Designing a nanobody against a PemK/MazF family toxin

How does a binder hold a surface that is oily in some places and positively charged in others? Nonpolar side chains favor burial, while charges and backbone polar groups need partners to replace the water they lose. A site on this type II toxin-antitoxin system PemK/MazF family toxin from Fructobacillus mixes all of these. Every structure and binding effect described here is computed, and none has been measured.

The target, possibly one domain of the toxin, is: MYRPRQGDIIWLDFDPALGIEIKKRRPALVVSSNKFHVITKMVLVVPITSQLRKWKSRFLLNGYQVKGQVNTNQLYSFDLSQRRPIFIQKFKKQDFYQVMDLIHGNFDDSSIHKKKPLGLFLFHLNTLPNKSGTRIIRVI

The starting nanobody is: QVQLVESGGGLVQVGGSLRLSCVVSGSIFSLLFMGWYRQAPGKRREMVADIVINGNTNYAGSVKGRFTISRDNAKKTSYLQMNNVKPEDTGVYYCRLEDYGSYWGQGTQVTVSS

Predicted complex (target, then binder):
């Protein structure tokens, strides 16, 4: 009985799917917290794709058994009980922070110059997908 | 084009051993999941064993303890070691590969005789 945890790379069924949604069985990264999983009985994932793009929203996997790019543009909420999740490996902590930074950017309509939250400071070093380093996101 | 070629099938005595091989050729992105399925005449194709790229294995209850799946990623090959074979193990054995696509081999016949 596998229970997905944040930072797991898993392989699962994305079907049924409609339109431009990811189809078939694909690897994915678990991004939701364990508290979220317990409370909601759902898991939030972003797919990993073999269709490589030079988009800033893509995070290229380096040093992993799974090859491809994390596609941060497609966030899914799944009950995994019917989607046959299989654990593959853990995501590296530094890479996870970079992916989360990209995901958070999908919820922000402002540029760095437009972000003036109540004295808090969003620090964002999203320059290239494959650069190493720690990225810290703080949101009021 | 991705092709899966099974080999090593044939006739084997009850209680004997046989080793099946499946070689993957062509352009493949990753070897995420490799497996073996079998089909006896008049029956549905059933899972026998599978192995994930991380090395984790699963077995059908009917073969657990007798069959062993393994893989050699450098050779793009999966192996099914069949030990202590029984008459009910007779059938066509198919190699399966799942990556971003799903692929099947042509099958290899295994016949267990007394």
């Amino acid at each position: 009985m596998y229970r997905p945890r944040q930072g797991d790379i898993i392989w699962l069924d994305f079907d049924p799917a409609l339109g431009i949604e990811i189809k078939k069985r694909r690897p994915a990264l678990v991004v939701s917290s364990n508290k979220f999983h317990v409370i909601t009985k759902m898991v939030l994932v972003v797919p990993i794709t073999s269709q490589l793009r030079k988009w800033k929203s893509r995070f290229l996997l380096n040093g992993y058994q799974v090859k491809g790019q994390v596609n941060t543009n497609q966030l899914y909420s799944f009950d995994l009980s019917q989607r046959r999740p299989i654990f593959i490996q853990k995501f590296k902590k530094q890479d996870f922070y970079q992916v989360m930074d990209l995901i958070h950017g999908n919820f922000d309509d402002s540029s760095i110059h437009k972000k003036k939250p109540l004295g808090l400071f969003l620090f964002h070093l999203n320059t290239l997908p494959n650069k190493s380093g720690t990225r810290i996101i703080r949101v009021i | 084009q991705v092709q899966l070629v099974e080999s090593g099938g044939g006739l084997v005595q009850v209680g004997g051993s046989l080793r099946l091989s499946c070689v993957v050729s062509g352009s493949i992105f990753s070897l995420l999941f490799m497996g073996w399925y079998r089909q006896a005449p008049g029956k549905r194709r059933e899972m026998v064993a599978d192995i994930v790229i991380n090395g984790n294995t699963n077995y059908a209850g009917s073969v657990k303890g007798r069959f062993t799946i393994s893989r050699d990623n450098a050779k793009k090959t999966s192996y099914l070691q069949m030990n202590n074979v029984k008459p009910e193990d007779t059938g066509v054995y198919y190699c399966r590969l799942e990556d971003y696509g799903s692929y099947w081999g042509q099958g290899t016949q295994v016949t267990v005789s007394s």

Numbering runs sequentially along each chain and follows no antibody scheme. Swaps are always in the binder, mostly in its binding loops, CDR1, CDR2 and CDR3. Each candidate is built on the incumbent, the best design so far, and compared with it.

Q: What happens when Ile53 in CDR2 is swapped to Val?

A: Predicted affinity is essentially unchanged, and the starting design remains the incumbent. Both residues rest against the target's Gln65 and hydrogen-bond to it through their own backbone. Removing a carbon from the side chain leaves that bond available, which probably explains the indifference.

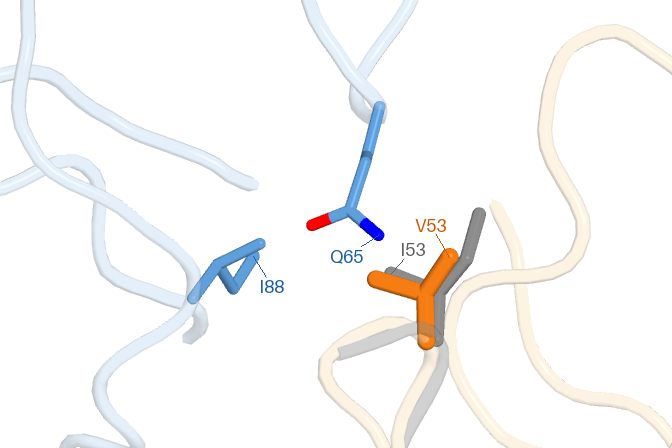
Ile53 to Val beside target Gln65 and Ile88, with the old side chain in gray, the new one in orange and target residues in blue. Throughout, dashed lines are the polar contacts of just the one model drawn; the text counts only contacts that most of the models share.

Q: What about Phe29 to Tyr, in CDR1?

A: The predicted effect is neutral, so the swap is not kept. Phe29 lies against the target's loop residues Ser50, Leu52, Lys67 and Gly68. Tyrosine keeps the ring and touches just Ser50 and Lys67, suggesting that the other contacts add little.

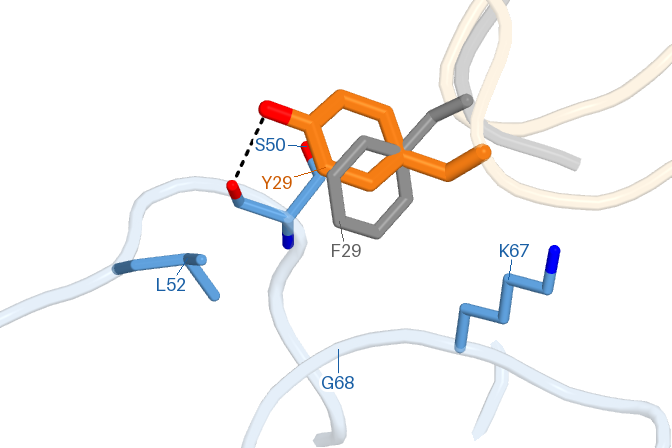
Phe29 to Tyr, with target Ser50, Leu52, Lys67 and Gly68.

Q: How does Tyr100 to His, in CDR3, fare?

A: It is predicted to weaken binding and is dropped. Tyr100 fits against the target's Arg26, Pro27, Thr49 and Ser50. Its backbone hydrogen-bonds to Arg26, and it also bonds to the backbone of target Lys67. The smaller histidine may not span this space, though the candidate cannot be placed reliably enough to tell.

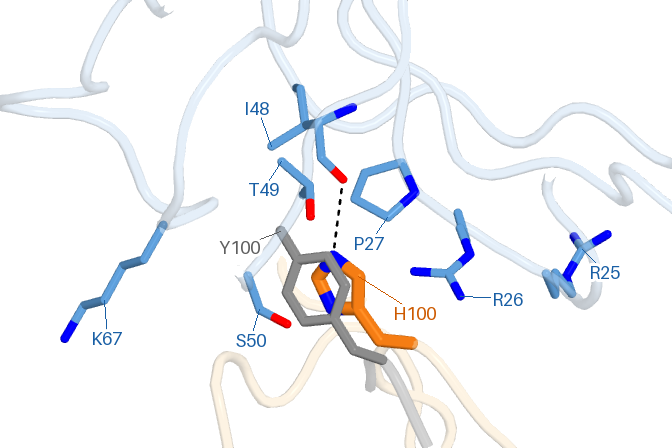
Tyr100 to His, with target Arg26, Pro27, Thr49, Ser50 and Lys67.

Q: Suppose Phe29 to Tyr comes with Phe33 to Met in CDR1 and Asn54 to Ser in CDR2?

A: Predicted affinity decreases, and the incumbent stands. In the incumbent, Phe33 meets the target's Trp11, and Asn54 hydrogen-bonds to the backbone of target Phe87 and Ile88. The candidate's position on the target is uncertain, so contacts cannot explain the loss or assign it to one swap.

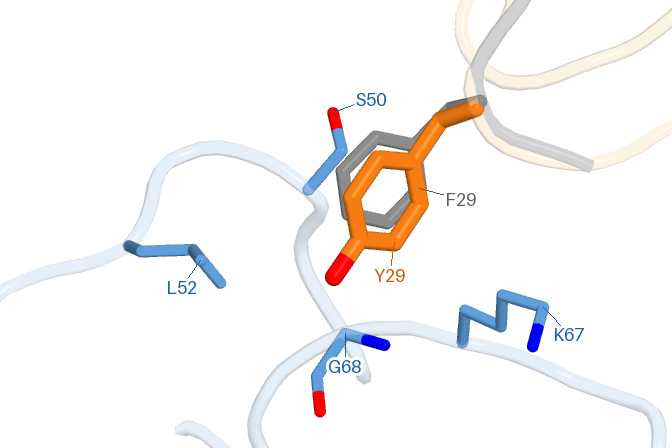
Phe29 to Tyr, with target Ser50, Leu52, Lys67 and Gly68.

Q: What follows from Phe33 to Trp, together with Glu98 to Arg and Asp99 to Trp in CDR3?

A: This is expected to be a much weaker binder and is discarded. Phe33 and Glu98 both contact the target's Trp11, while Asp99 only grazes Trp11 and target Arg25. No dependable arrangement emerges for the candidate. Crowding is plausible, as is repulsion, since acids are removed and a positive charge is added near an arginine.

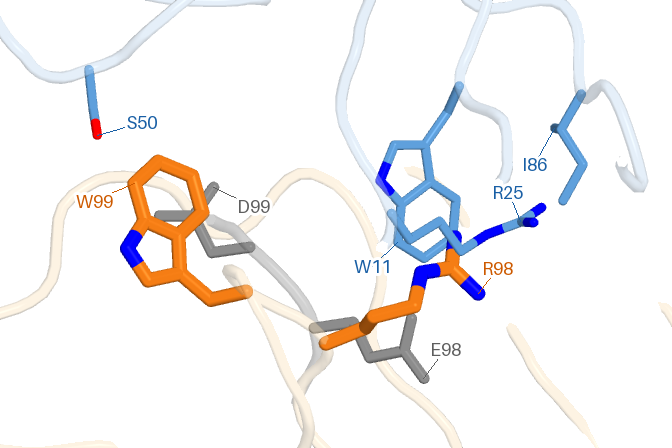
Asp99 to Trp and Glu98 to Arg, laid onto the earlier design's pose, with target Trp11, Arg25, Ser50 and Ile86.

Q: What if Phe33 to Met and Asn54 to Ser come with Asp50 to Glu, in CDR2?

A: Predicted affinity increases, and all three swaps enter the new incumbent. Asp50 has no steady partner, whereas Glu50, one carbon longer, forms salt bridges with the target's Arg25 and Arg84. Met33 keeps the contact with target Trp11. Ser54 keeps the bond to the backbone of target Ile88, and the binder's Asn56 takes over the one to Phe87.

The binder's Val52 also gains contact with Trp11 and Ile88, while its Phe29 loses target Leu52 and its Ser30 loses a bond to the target's Lys67 backbone. The salt bridges are an attractive explanation for the gain, but no swap here is tested alone.

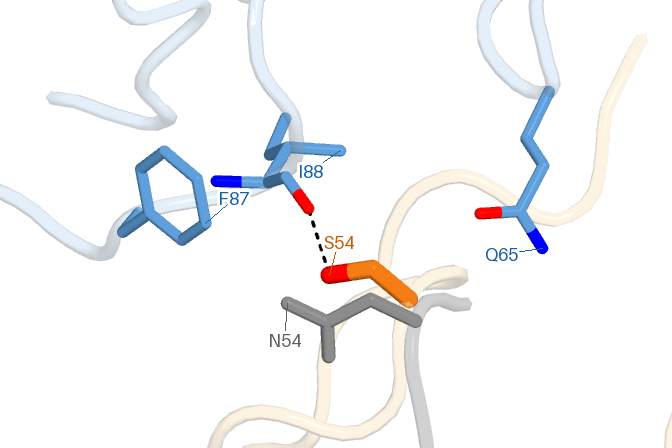
Asn54 to Ser, with target Gln65, Phe87 and Ile88.

Q: How do Phe29 to Met, Glu50 to Ile and Glu98 to Ala work together?

A: The predicted effect is strongly negative, and none is kept. The swaps remove the ring beside the target's Ser50 and Lys67, the acid paired with its Arg25 and Arg84, and the side chain at 98 that meets its Trp11. Losing negative charge beside arginines is a likely cost, but the modelled complex is too uncertain to apportion blame.

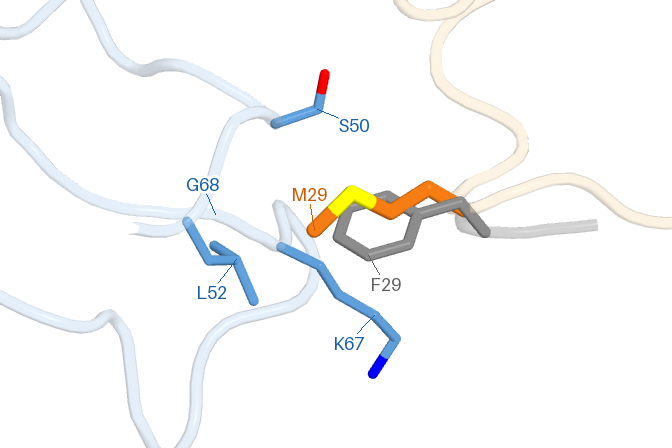
Phe29 to Met, with target Ser50, Leu52, Lys67 and Gly68.

Q: What does Asn56 to Met do in CDR2?

A: It is expected to hurt, so Asn56 stays. Asparagine lies against the target's Phe87 and hydrogen-bonds to its backbone. Methionine has no comparable polar group and hardly reaches Phe87. The binder's Ile53 regains its bond to target Gln65, but the Glu50 bridge to target Arg25 goes, as do the contacts of binder Val52 and Asn58 with target Ile86. Even beside an oily residue, the useful partner may be the backbone.

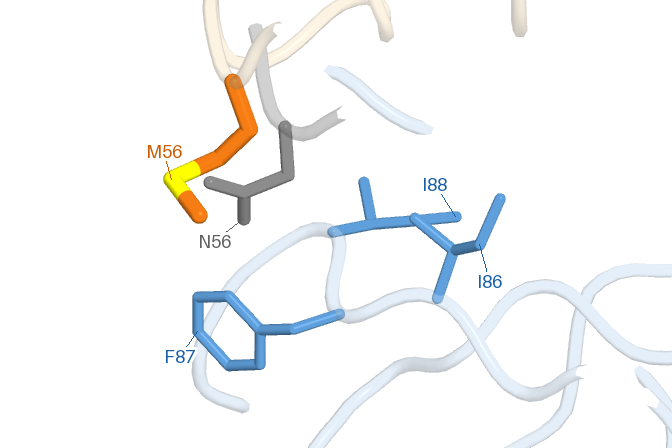
Asn56 to Met, with target Ile86, Phe87 and Ile88.

Q: And Ser30 to Asp in CDR1, paired with Tyr100 to Val?

A: Predicted affinity decreases sharply, and the pair is dropped. Asp30 gains a hydrogen bond to the backbone of target Lys67, a residue that Ser30 only brushes here. Val100, however, gives up tyrosine's hydrogen bonds and broad contact, leaving a faint touch on target Ser50. Valine is the likelier culprit, although the swaps are not separated.

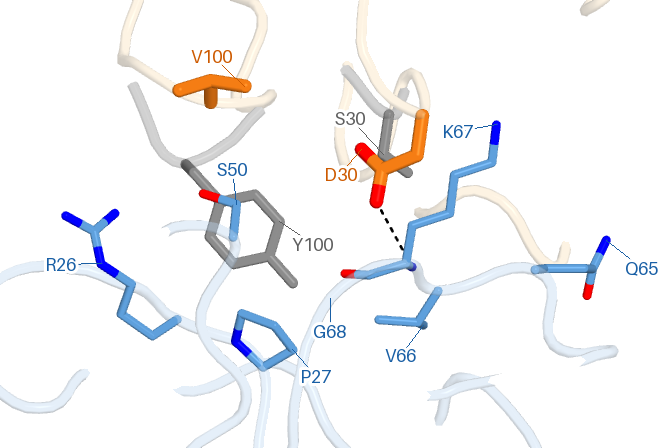
Tyr100 to Val and Ser30 to Asp, with target Arg26, Pro27, Ser50 and Lys67.

Q: What is the effect of Tyr100 to Arg?

A: Predicted affinity holds about level, and the incumbent keeps its tyrosine. Arg100 also gives up tyrosine's contacts and only skims the target's Ser50. Elsewhere, the binder's Ser30, Tyr37 and Glu50 gain contact with target Lys67, Ile22 and Arg25, respectively. These gains may compensate, so losing tyrosine's contacts need not always lower predicted affinity.

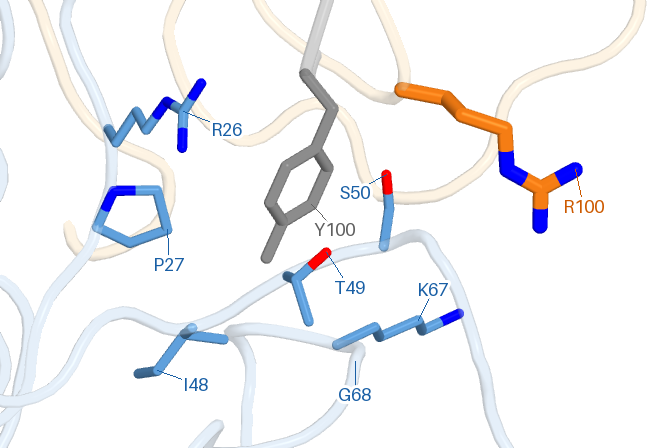
Tyr100 to Arg, with target Arg26, Pro27, Thr49, Ser50 and Lys67.

Q: Where does Val52 to Leu in CDR2, plus Tyr100 to Gln, lead?

A: The pair is predicted to weaken binding greatly and is set aside. Val52 nestles among the target's Trp11, Ile86 and Ile88, where a longer leucine might not fit, and glutamine lacks the ring that Tyr100 lays against target Pro27. Either could matter, and the candidate has no reliable placement to distinguish them.

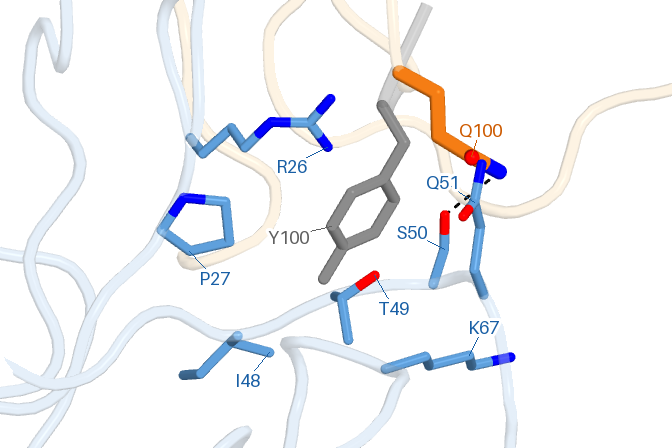
Tyr100 to Gln, with target Arg26, Pro27, Thr49, Ser50 and Lys67.

Q: What comes of Leu32 to Tyr, in CDR1?

A: The predicted effect is negative and large, so Leu32 stays. Leucine sits in a nonpolar patch formed by the target's Trp11, Pro27 and Val66. With tyrosine, the model finds no convincing fit. A rigid ring with a polar tip is probably too big or too polar for that space.

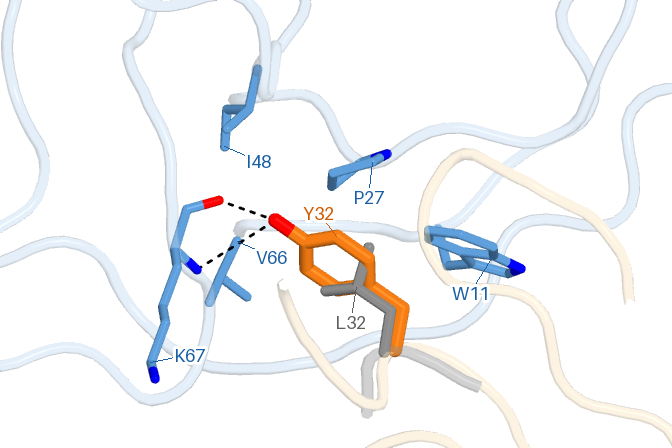
Leu32 to Tyr, with target Trp11, Pro27, Ile48 and Val66.

Q: How does Asn58 to Arg, in CDR2, turn out?

A: It is predicted to strengthen binding and joins the incumbent. Asn58 touches the target's Ile86, and the longer arginine lies along both Ile86 and target Arg84. This puts a positive charge near target Arg25 and Arg84, which looks unfavorable. The added contact may outweigh the repulsion, perhaps helped by the binder's Glu50, which pairs with the same arginines.

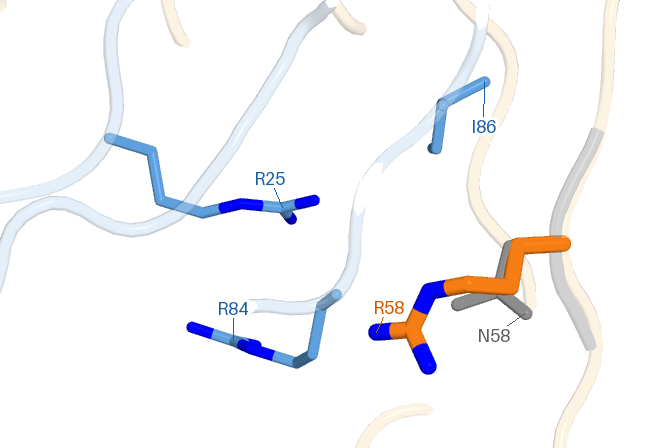
Asn58 to Arg, with target Arg25, Arg84 and Ile86.

Q: What happens with Ile28 to Thr and Phe29 to Tyr, both in CDR1?

A: This candidate is expected to be a stronger binder, and both swaps are carried forward. Neither residue at 28 makes steady contact with the target, and Tyr29 keeps target Ser50 and Lys67 while losing Gly68. Elsewhere, the binder's Ser30 and Arg58 gain hydrogen bonds to the target backbone at Lys67 and Arg84, respectively, and its Arg96 comes near the like charge of target Arg25.

Tyr29 alone was neutral in the starting design, so the gain could come from Thr28, the pairing or the changed background. Contacts at the swapped positions do not explain it.

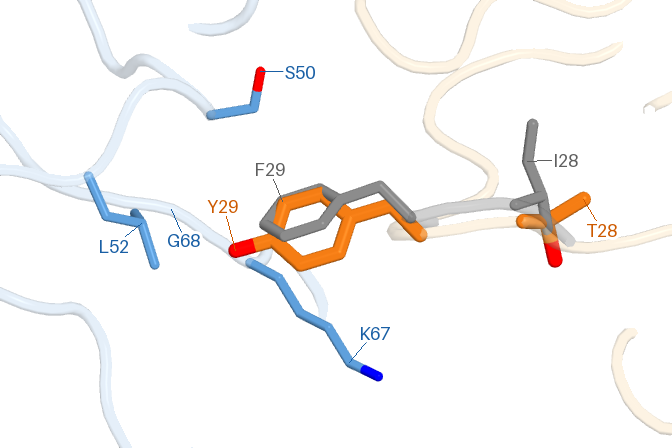
Ile28 to Thr and Phe29 to Tyr, with target Ser50, Leu52, Lys67 and Gly68.

Q: What about Ser30 to Asn alongside Tyr100 to Glu?

A: Predicted affinity decreases, leaving the incumbent in place. Asn30 keeps serine's bond to the target's Lys67 backbone and adds one to the backbone of Gln65. Glu100 hydrogen-bonds to target Ser50 but loses tyrosine's contacts with Pro27, Thr49 and Lys67. New hydrogen bonds may not repay the cost of taking polar groups out of water, though neither swap is isolated.

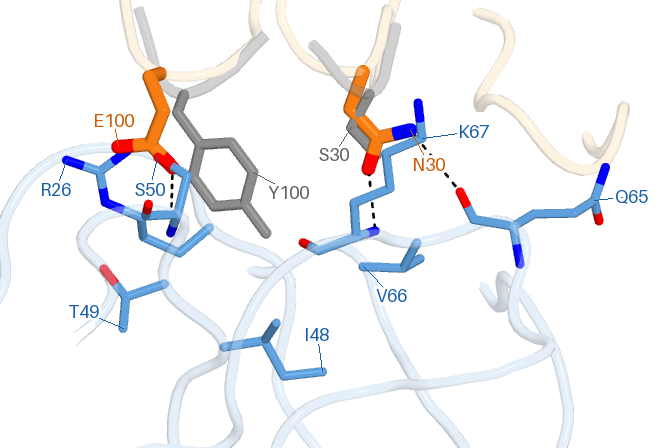
Tyr100 to Glu and Ser30 to Asn, with target Thr49, Ser50, Gln65 and Lys67.

Q: How does the design respond to Met33 to Gln?

A: The swap is expected to hurt a great deal and is not kept. Glutamine still touches the target's Trp11, but offers an amide where methionine offers a nonpolar chain. Binder Tyr100 regains its hold on target Arg26, yet the binder's Val52, Glu50 and Ser30 lose contacts with target Trp11, Arg25 and Lys67, respectively. A polar group here seems to unsettle the surrounding interface.

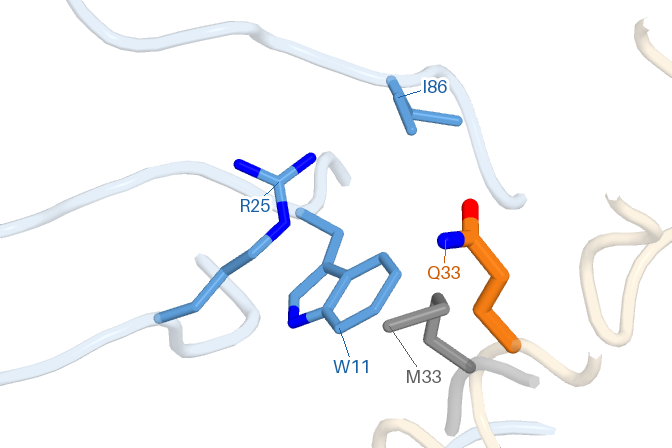
Met33 to Gln, with target Trp11, Arg25 and Ile86.

Q: What does Glu50 to Gln do?

A: Predicted affinity decreases steeply, so Glu50 remains. Glutamine has nearly the same shape but no charge. The salt bridge with target Arg25 disappears, leaving only a glancing contact with target Ile86. The binder's Val52 loses target Trp11 and its Asn56 loses the bond to target Phe87, despite small gains at binder Met33 and Tyr100. This single swap is the clearest evidence that the charge matters.

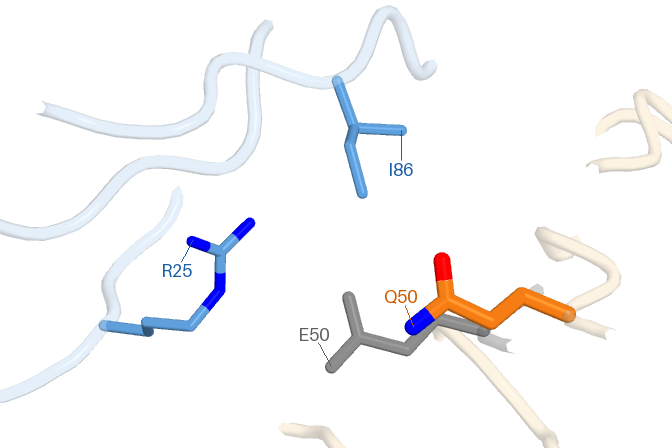
Glu50 to Gln, with target Arg25 and Ile86.

Q: What results from Ile53 to Leu with Arg58 to Asp?

A: The predicted effect is negative, and both are dropped. Leu53 adds contact with the target's Val66 and Ile88 but loses the backbone bond to Gln65. Asp58 keeps target Ile86, gives up the contact and hydrogen bond with target Arg84, and forms no salt bridge, although binder Glu50 regains its own with Arg84. Reach may matter more than charge at 58, but Leu53 could share responsibility.

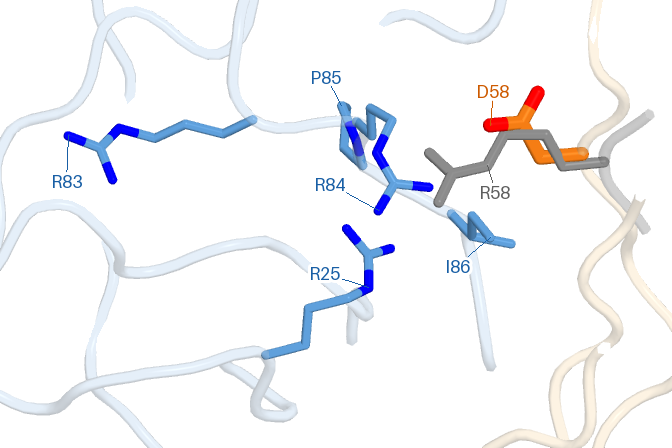
Arg58 to Asp, with target Arg25, Arg84 and Ile86.

The best design overall is this incumbent, which carries Ile28 to Thr, Phe29 to Tyr, Phe33 to Met, Asp50 to Glu, Asn54 to Ser and Asn58 to Arg. It is expected to be a much stronger binder than the start, and its interface is modelled with confidence.

Its sequence is: QVQLVESGGGLVQVGGSLRLSCVVSGSTYSLLMMGWYRQAPGKRREMVAEIVISGNTRYAGSVKGRFTISRDNAKKTSYLQMNNVKPEDTGVYYCRLEDYGSYWGQGTQVTVSS

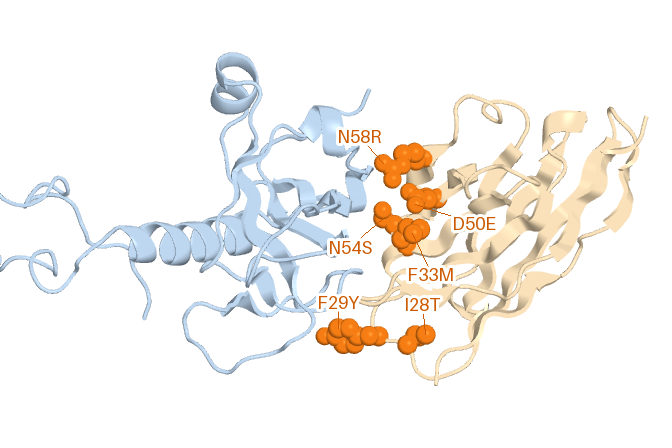
The whole final complex, with the target in pale blue, the binder in pale orange and side chains that differ from the start as orange spheres.

What, then, does this target want? The predictions favor moderately sized nonpolar side chains around its Trp11, supplied by the binder's Leu32, Met33 and Val52. They favor an acid long enough to reach its Arg25, as binder Glu50 does, with binder Glu98 also bridging to that arginine in the final model. Along the target's stretch from Arg84 to Ile88, they favor hydrogen bonds to the backbone from binder Ser54, Asn56 and the long Arg58.

Near the target's Ser50 and Lys67, the favored design places an aromatic ring at binder position 29, Ser30 and Tyr100, with arginine the only tested replacement at 100 that holds level. Position 53 tolerates either Ile or Val. The predictions argue against tyrosine at 32, a polar amide at 33, a neutral residue at 50, methionine at 56 and histidine at 100, and more tentatively against bulk and positive charge at 98 and 99.